The binder covers a surface made mostly of β-strands on a putative Zn-dependent peptidase from Candidatus Hepatoplasma crinochetorum. The target sequence, which may be one domain of that protein, is: MENFRRIFMSKNSLILLAKGDVEIAAQIFNYEQIREIRADLKKFEVKILMNYDESYYRVFSVNPKDQTEEELKKAEDEIIKFHANLVNASMKLTPDEVKKIQKLQKEQREQ

The starting design is a 63-residue minibinder with the sequence: MRVRDGIYILELSENEARLLDEWFEEMAEEIEDEPHPRSALKRDDAHRRLYLRLMRFIEEAQQ

In silico complex, binder last:
Amino acid sequence: MENFRRIFMSKNSLILLAKGDVEIAAQIFNYEQIREIRADLKKFEVKILMNYDESYYRVFSVNPKDQTEEELKKAEDEIIKFHANLVNASMKLTPDEVKKIQKLQKEQREQ
Amino acid sequence: MRVRDGIYILELSENEARLLDEWFEEMAEEIEDEPHPRSALKRDDAHRRLYLRLMRFIEEAQQ
């Protein structure tokens, strides 16, 4: 089921496509039913919480294993970018609020 | 089209599955508005037919 994955942000929904041997599966997350969008830079993932489910759904991730420091930095940027794009597409925040979140997540300090 | 546990499934013929593998491999680094390479629409009727089928599937799944 997961040989290939593609992610699309349509006007009304986040669409996850997964292709198997003889089928393609789609998961559709209507923006109006998204309760929370969360980026976790330590785990390199973006998760959403839907109004109808108490469990988070991981909608984007990058595998950090065996990556150089530069590759991990790029992966972090991809997580931040995906999160900002989803927030903007879902109309959950203003563009200024999206920029503030991107900045704060980049400044998320692990000292 | 089938629905199972909130997941929409489109079954593909053997030929369609092969074409879609080619599309997704061709687009490996693209996260875009469309689930197909732009060139697929210009290749032949089989590619065009798969495009229409896939776009209708996605549209119906959003409703």
């Amino acid at each position: 089921m997961e040989n290939f994955r593609r992610i699309f942000m349509s006007k009304n929904s986040l669409i996850l496509l997964a292709k198997g041997d003889v089928e393609i599966a789609a998961q559709i997350f209507n923006y109006e039913q998204i309760r929370e969008i969360r980026a976790d830079l330590k785990k390199f993932e973006v998760k959403i919480l839907m109004n109808y489910d108490e469990s988070y759904y991981r909608v984007f991730s990058v595998n950090p294993k065996d990556q150089t420091e530069e590759e991990l930095k790029k992966a972090e940027d991809e997580i931040i970018k995906f999160h900002a794009n989803l927030v903007n597409a879902s109309m959950k925040l203003t563009p200024d609020e999206v920029k503030k979140i991107q900045k704060l997540q980049k400044e998320q300090r692990e000292q | 089209m089938r629905v199972r546990d909130g997941i929409y499934i489109l079954e593909l013929s053997e030929n369609e599955a092969r074409l879609l593998d080619e599309w997704f491999e061709e687009m490996a680094e693209e996260i875009e508005d469309e689930p197909h390479p732009r060139s697929a629409l210009k290749r032949d009727d089989a590619h065009r037919r798969l495009y229409l089928r896939l776009m209708r599937f996605i549209e119906e799944a959003q409703q």

Its first strand pairs with the target along the stretch from V22 to A26. Its first helix lies over target F4, R6 and K19, the following loop runs past target I7 and F8, and its third helix reaches target I15, A26 and I28. Residues below belong to the binder unless marked as the target's. Each candidate carries one swap and is compared with the parent, the best design up to that point. All structures and binding outcomes are computational estimates, and none has been measured.

L10S greatly reduces predicted binding. In the parent, L10 sits in the first strand, where it forms a main-chain hydrogen bond with target I24 and rests its side chain against the same residue. The candidate has no reliably modelled binding position, so its contacts are unknown. A small polar serine probably cannot replace leucine against this hydrophobic partner.

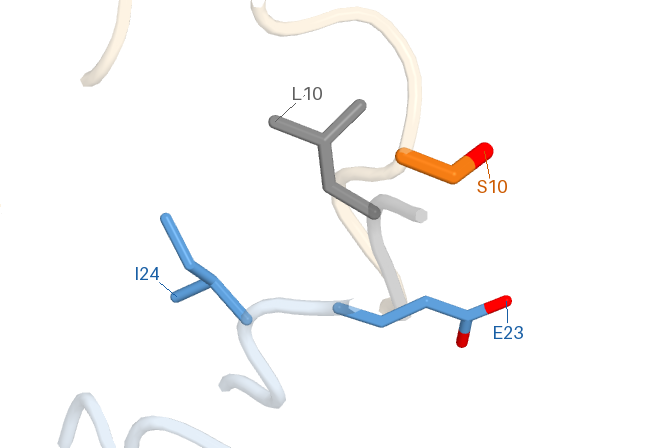
L10S beside target E23 and I24, with the old side chain in gray, the new one in orange and target residues in blue. Each close-up shows one of several predicted models, with close polar atoms joined by dashes; the text counts only contacts that most of the models share.

With E25R, predicted binding is essentially unchanged. E25, in the first helix, only grazes target F4 and R6, whereas arginine forms a salt bridge with target E2 and lies against target F4. Elsewhere, Y8 loses contact with target I28, and the hydrogen bonds from A17 to target K19 and from M27 to target R6 disappear. Gains and losses may cancel, and the swap is not retained.

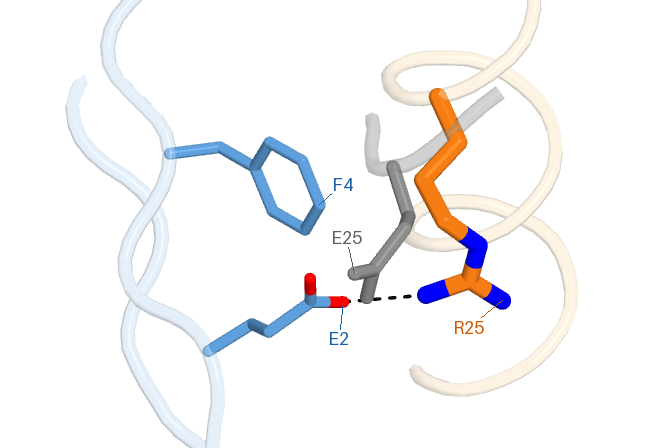
E25R shown with target E2 and F4.

Computed binding goes down with I31G. The parent's I31 lies in the loop after the first helix and leans on target I7. The model cannot place the glycine candidate with confidence. Removing the side chain would eliminate that hydrophobic contact and may also make the loop more mobile.

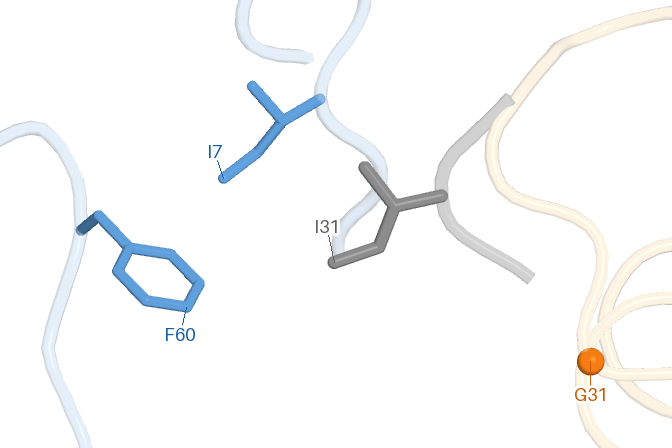
I31G near target I7 and F60, with the candidate laid onto the parent's pose.

L10Y is predicted to be damaging. The leucine's hydrogen bond and side-chain contact with target I24 cannot be checked in the candidate, because its placement is uncertain. Since both serine and the larger tyrosine do worse, the site appears to need a nonpolar side chain of about leucine's size and shape.

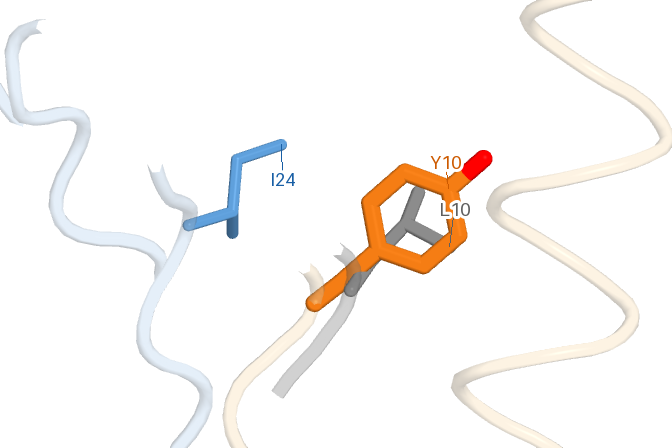
L10Y next to target I24.

E32G improves predicted binding. The loop glutamate has only marginal contact with target I7 and F8, while glycine forms a main-chain hydrogen bond with target I7. E30 also comes to rest against target I7, and Q62 against target S13. Glycine can adopt backbone angles that other residues disfavor, which may let the loop settle alongside the target strand. This candidate becomes the parent.

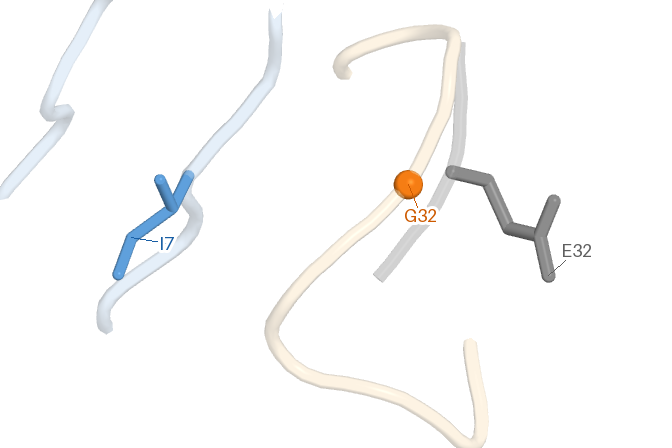
E32G alongside target I7.

Predicted binding is much weaker with G6W. G6, in the loop before the first strand, has no consistent contact with the target, and tryptophan only brushes target A26, Q27 and Y57. M27 gains a contact with target F8, but E25 loses target F4 and E30 loses target I7. The bulky ring adds little and may shift the binder enough to disturb distant contacts.

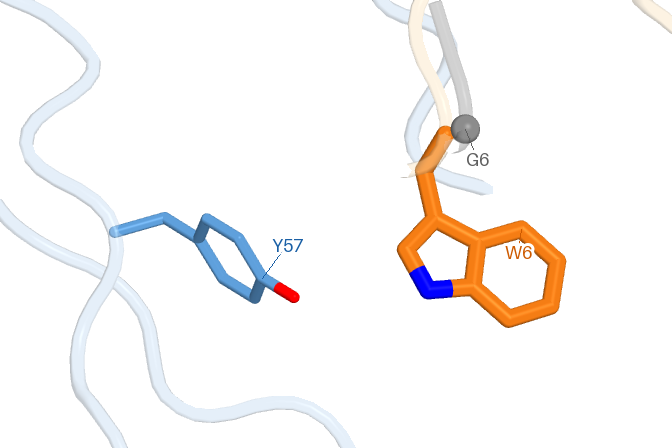
G6W shown with target Y57.

F57S causes a large drop in computed binding. In the parent, this phenylalanine extends from the third helix onto target A26. No dependable arrangement of the complex emerges with serine. The ring probably supplies a hydrophobic cover for the target strand that a short hydroxyl-bearing side chain cannot provide.

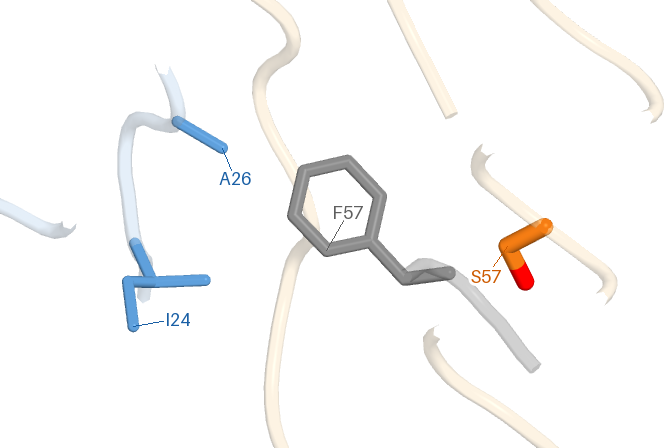
F57S near target I24 and A26.

I7A is predicted to be advantageous. The isoleucine just before the first strand lies against target A25 and Q27, whereas alanine only skims target A25, A26 and Q27. R4 gains a salt bridge with target E23, I9 makes contact with target A25, and E29 forms a backbone hydrogen bond with target R6, although F24 loses its own to that residue. The smaller side chain may allow the neighboring residues to seat better. The new parent carries both E32G and I7A.

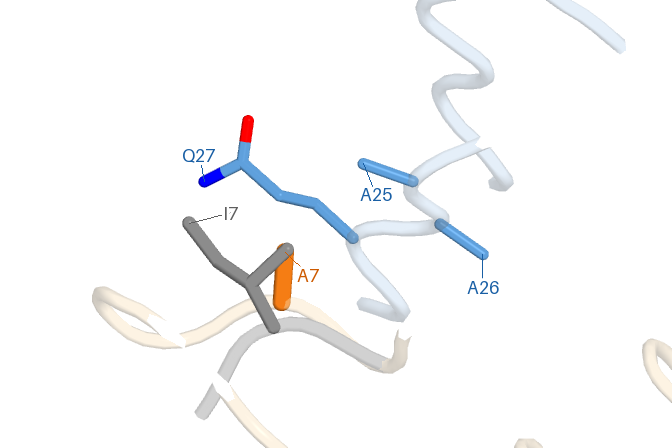
The binder's I7A swap beside target A25, A26 and Q27.

A61T sharply reduces predicted binding. Both alanine and threonine at this third-helix position touch target I28, but with threonine the adjacent Q62 loses its contacts with target I15 and I28. The space appears to be tight, so that a β-branched side chain, which is also less suited to a helix, may push the helix end out of place.

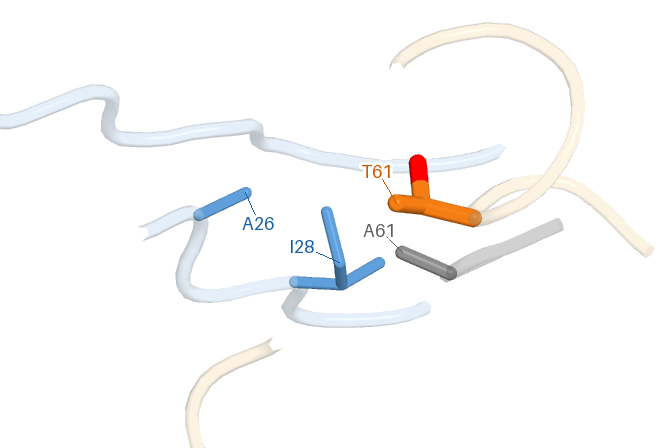
A61T shown with target A26 and I28.

Computed binding also falls steeply with Q62A. The glutamine hydrogen-bonds to target S10 and lies across target S13, I15 and I28, while alanine retains only a faint contact with target I28. Glutamine's length and polar tip appear well matched to a patch that mixes serines with isoleucines.

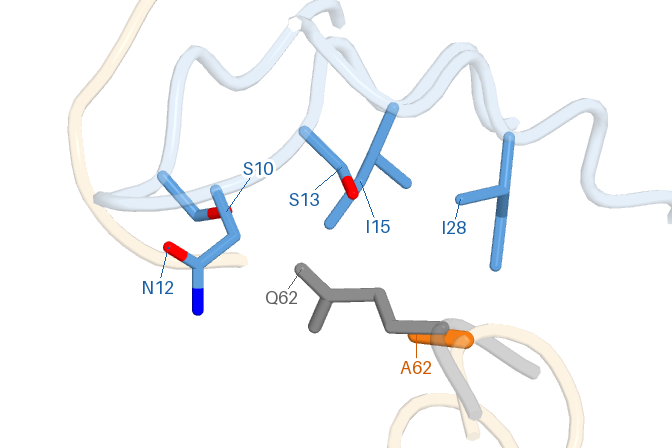
Q62A among target S10, N12, S13, I15 and I28.

For E30A, predicted binding is weaker. In the parent, this loop glutamate forms a salt bridge with target R5, rests against target R5 and I7, and makes a main-chain hydrogen bond with target I7. Alanine keeps only the hydrogen bond, and D21 also loses contact with target F4. The side chain therefore seems to contribute through its charge, its length or both.

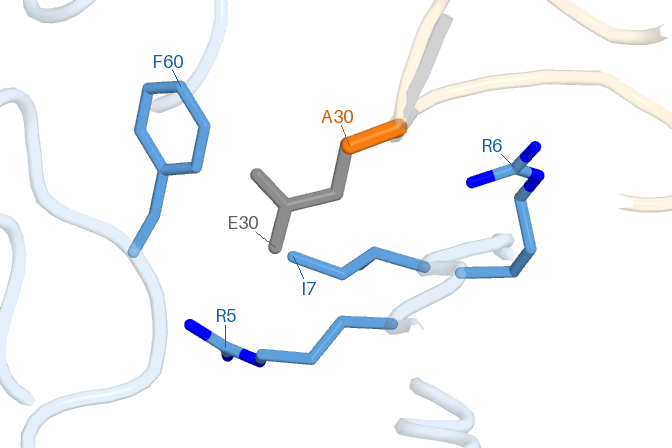
E30A near target R5, R6, I7 and F60.

E29I lowers computed binding. The parent's backbone hydrogen bond between E29 and target R6 gives way to a contact between isoleucine and target I7. M27 gains target F8, but L10 loses its packing with target I24, D21 with target F4, and E30 with target R5. The added hydrophobic contact seems to come at the cost of a poorer fit across the interface.

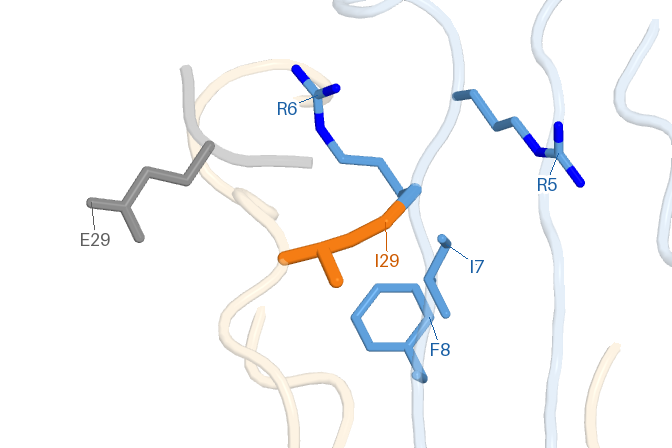
E29I with target R5, R6, I7 and F8, with the parent laid onto the candidate's pose.

L12R is predicted to be severely damaging. L12, just past the first strand, makes a main-chain hydrogen bond with target V22 and nestles against target V22 and E23. The arginine candidate cannot be positioned reliably. Although target D21 and E23 are acidic, a long charged side chain probably fits poorly where leucine covers a valine, and target K19 adds a positive charge nearby.

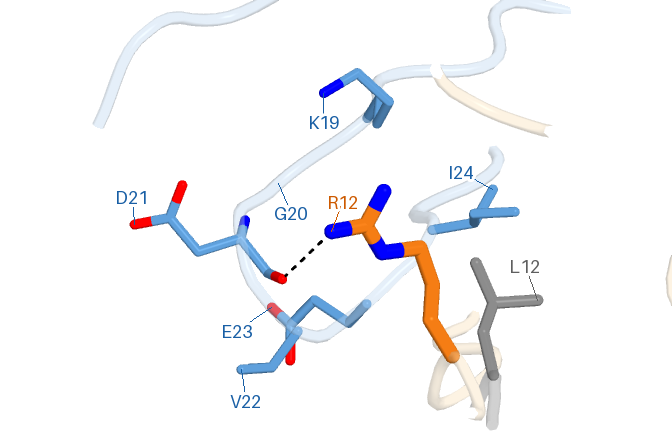
L12R beside target K19, G20, D21, V22, E23 and I24.

Predicted binding is reduced by E29S. Serine makes only slight contact with target R6, and the parent's hydrogen bond at this position is gone. E30 loses its packing with target R5 and I7, and E34 loses a backbone hydrogen bond with target R6. Both replacements of E29 break its bond to target R6 and disturb E30, which suggests that the glutamate helps hold the loop against this basic stretch.

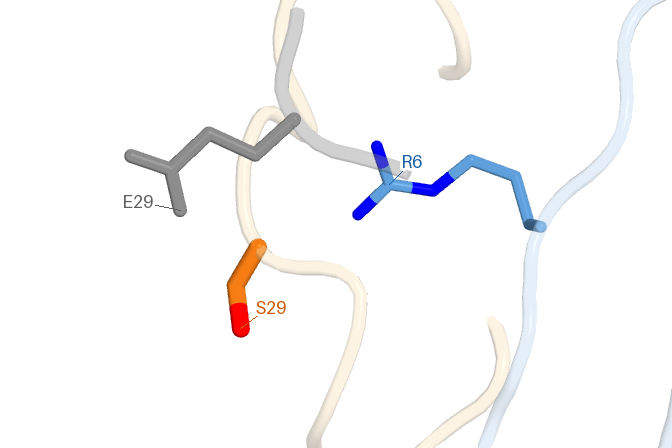
E29S next to target R6.

With L10A, computed binding goes down substantially. Alanine preserves the main-chain hydrogen bond with target I24 but gives up the side-chain contact. F24 also loses target I24, and E34 loses its hydrogen bond with target R6. A salt bridge from R2 to target E23 and new contacts from L12 to target K19 and I24 do not compensate. Together with the serine and tyrosine results, this suggests that leucine's fit matters beyond the strand pairing itself.

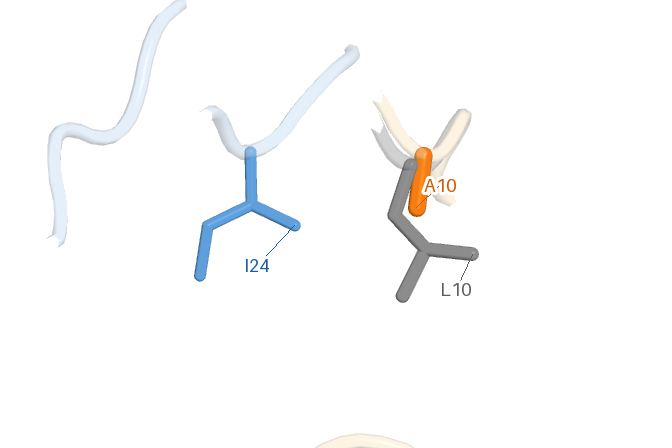
L10A shown with target I24.

Y8A weakens predicted binding. This first-strand position keeps its main-chain hydrogen bond with target A26, but alanine does not reach target I28 as tyrosine does. L10 and F24 both lose their packing with target I24, and E30 with target R5. The ring may steady the strand in addition to making its own contact.

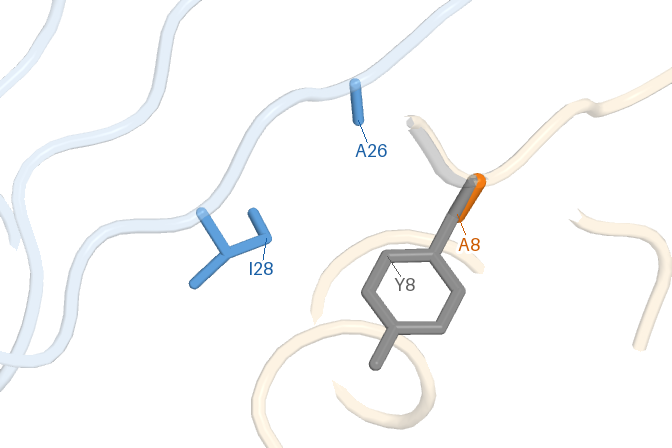
Y8A near target A26 and I28.

Y8H likewise reduces predicted binding. The hydrogen bond with target A26 again survives and the contact with target I28 is again lost, this time with no changes noted elsewhere. Histidine is aromatic but smaller and more polar than tyrosine, and both Y8 swaps are consistent with a need for a large ring against the isoleucine.

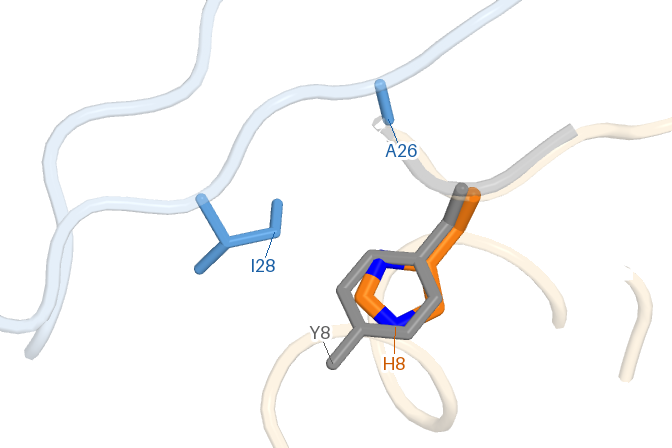
Y8H near target A26 and I28.

G6Y makes predicted binding far weaker. In the current parent, glycine only grazes target Q27. Tyrosine reaches target A18 and A25, but I9 loses target A25 and D21 loses target F4. Both aromatic swaps at this position are costly despite adding contact, so the loop may depend on glycine's small size or its backbone freedom.

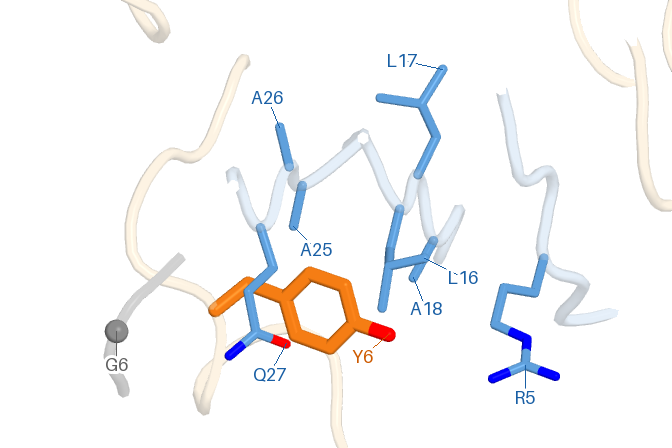
G6Y among target R5, L16, L17, A18, A25, A26 and Q27, with the parent laid onto the candidate's pose.

With H36F, predicted binding is stronger. The loop histidine has no persistent contact with the target, whereas phenylalanine settles against target L17 and I24. I31 gains contact with target I7, while F24 and L54 lose target I24 and I58 loses target F8. The nonpolar ring appears to suit this aliphatic patch and may take over part of the coverage of target I24. The swap is retained.

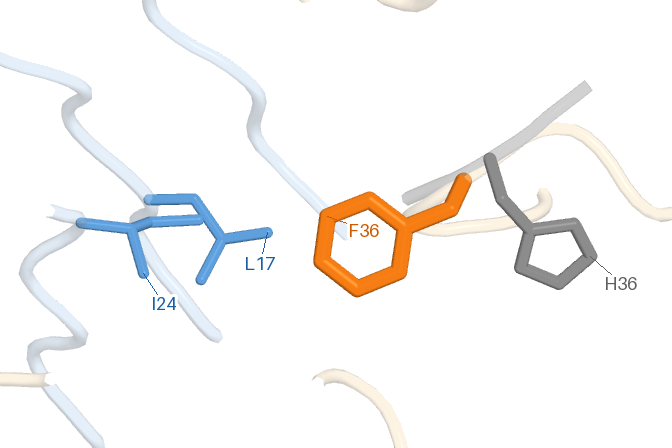
H36F beside target L17 and I24.

The best design overall combines E32G, I7A and H36F. Its interface is modelled with confidence, and its predicted binding is much stronger than that of the starting design. Its sequence is: MRVRDGAYILELSENEARLLDEWFEEMAEEIGDEPFPRSALKRDDAHRRLYLRLMRFIEEAQQ

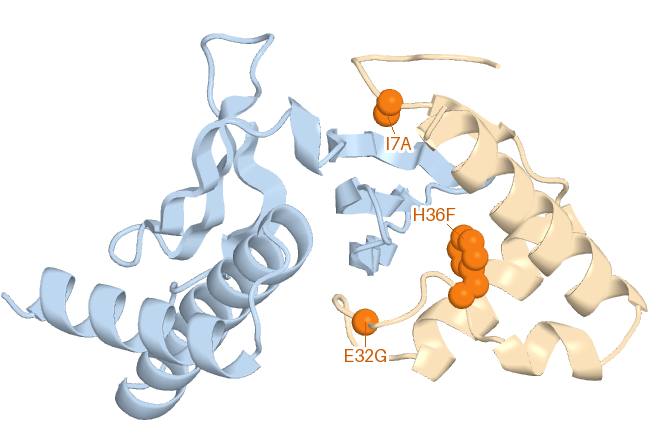
The final complex, with the target in pale blue, the binder in pale orange and the side chains that differ from the start as orange spheres.

The predictions favor a binder that pairs its backbone with target V22, I24 and A26 and covers that strand with well-fitted, largely nonpolar side chains. These are leucines at positions 10 and 12, tyrosine at 8 against target I28, phenylalanine at 57 over target I24 and A26, and phenylalanine at 36 against target L17 and I24. At the end of the third helix, they favor a small alanine at 61 and a glutamine at 62 that reaches target S10. L20, D21 and F24 also lie in the modelled interface, around target K19, but their contributions are untested.

Along target R5, R6 and I7, the preferred loop has glutamates at 29 and 30, a hydrophobic isoleucine at 31, and a glycine at 32 that bonds to the target's main chain. Before the first strand, small residues do best among those tried, with glycine at 6 and alanine at 7. The changes to avoid are aromatic bulk at 6, threonine at 61, arginine at 12, any of the tested replacements for L10, and shortening of the side chains at 8, 29, 30, 31, 57 and 62. A new salt bridge or hydrophobic contact is no guarantee of better predicted binding when existing contacts are lost along with it.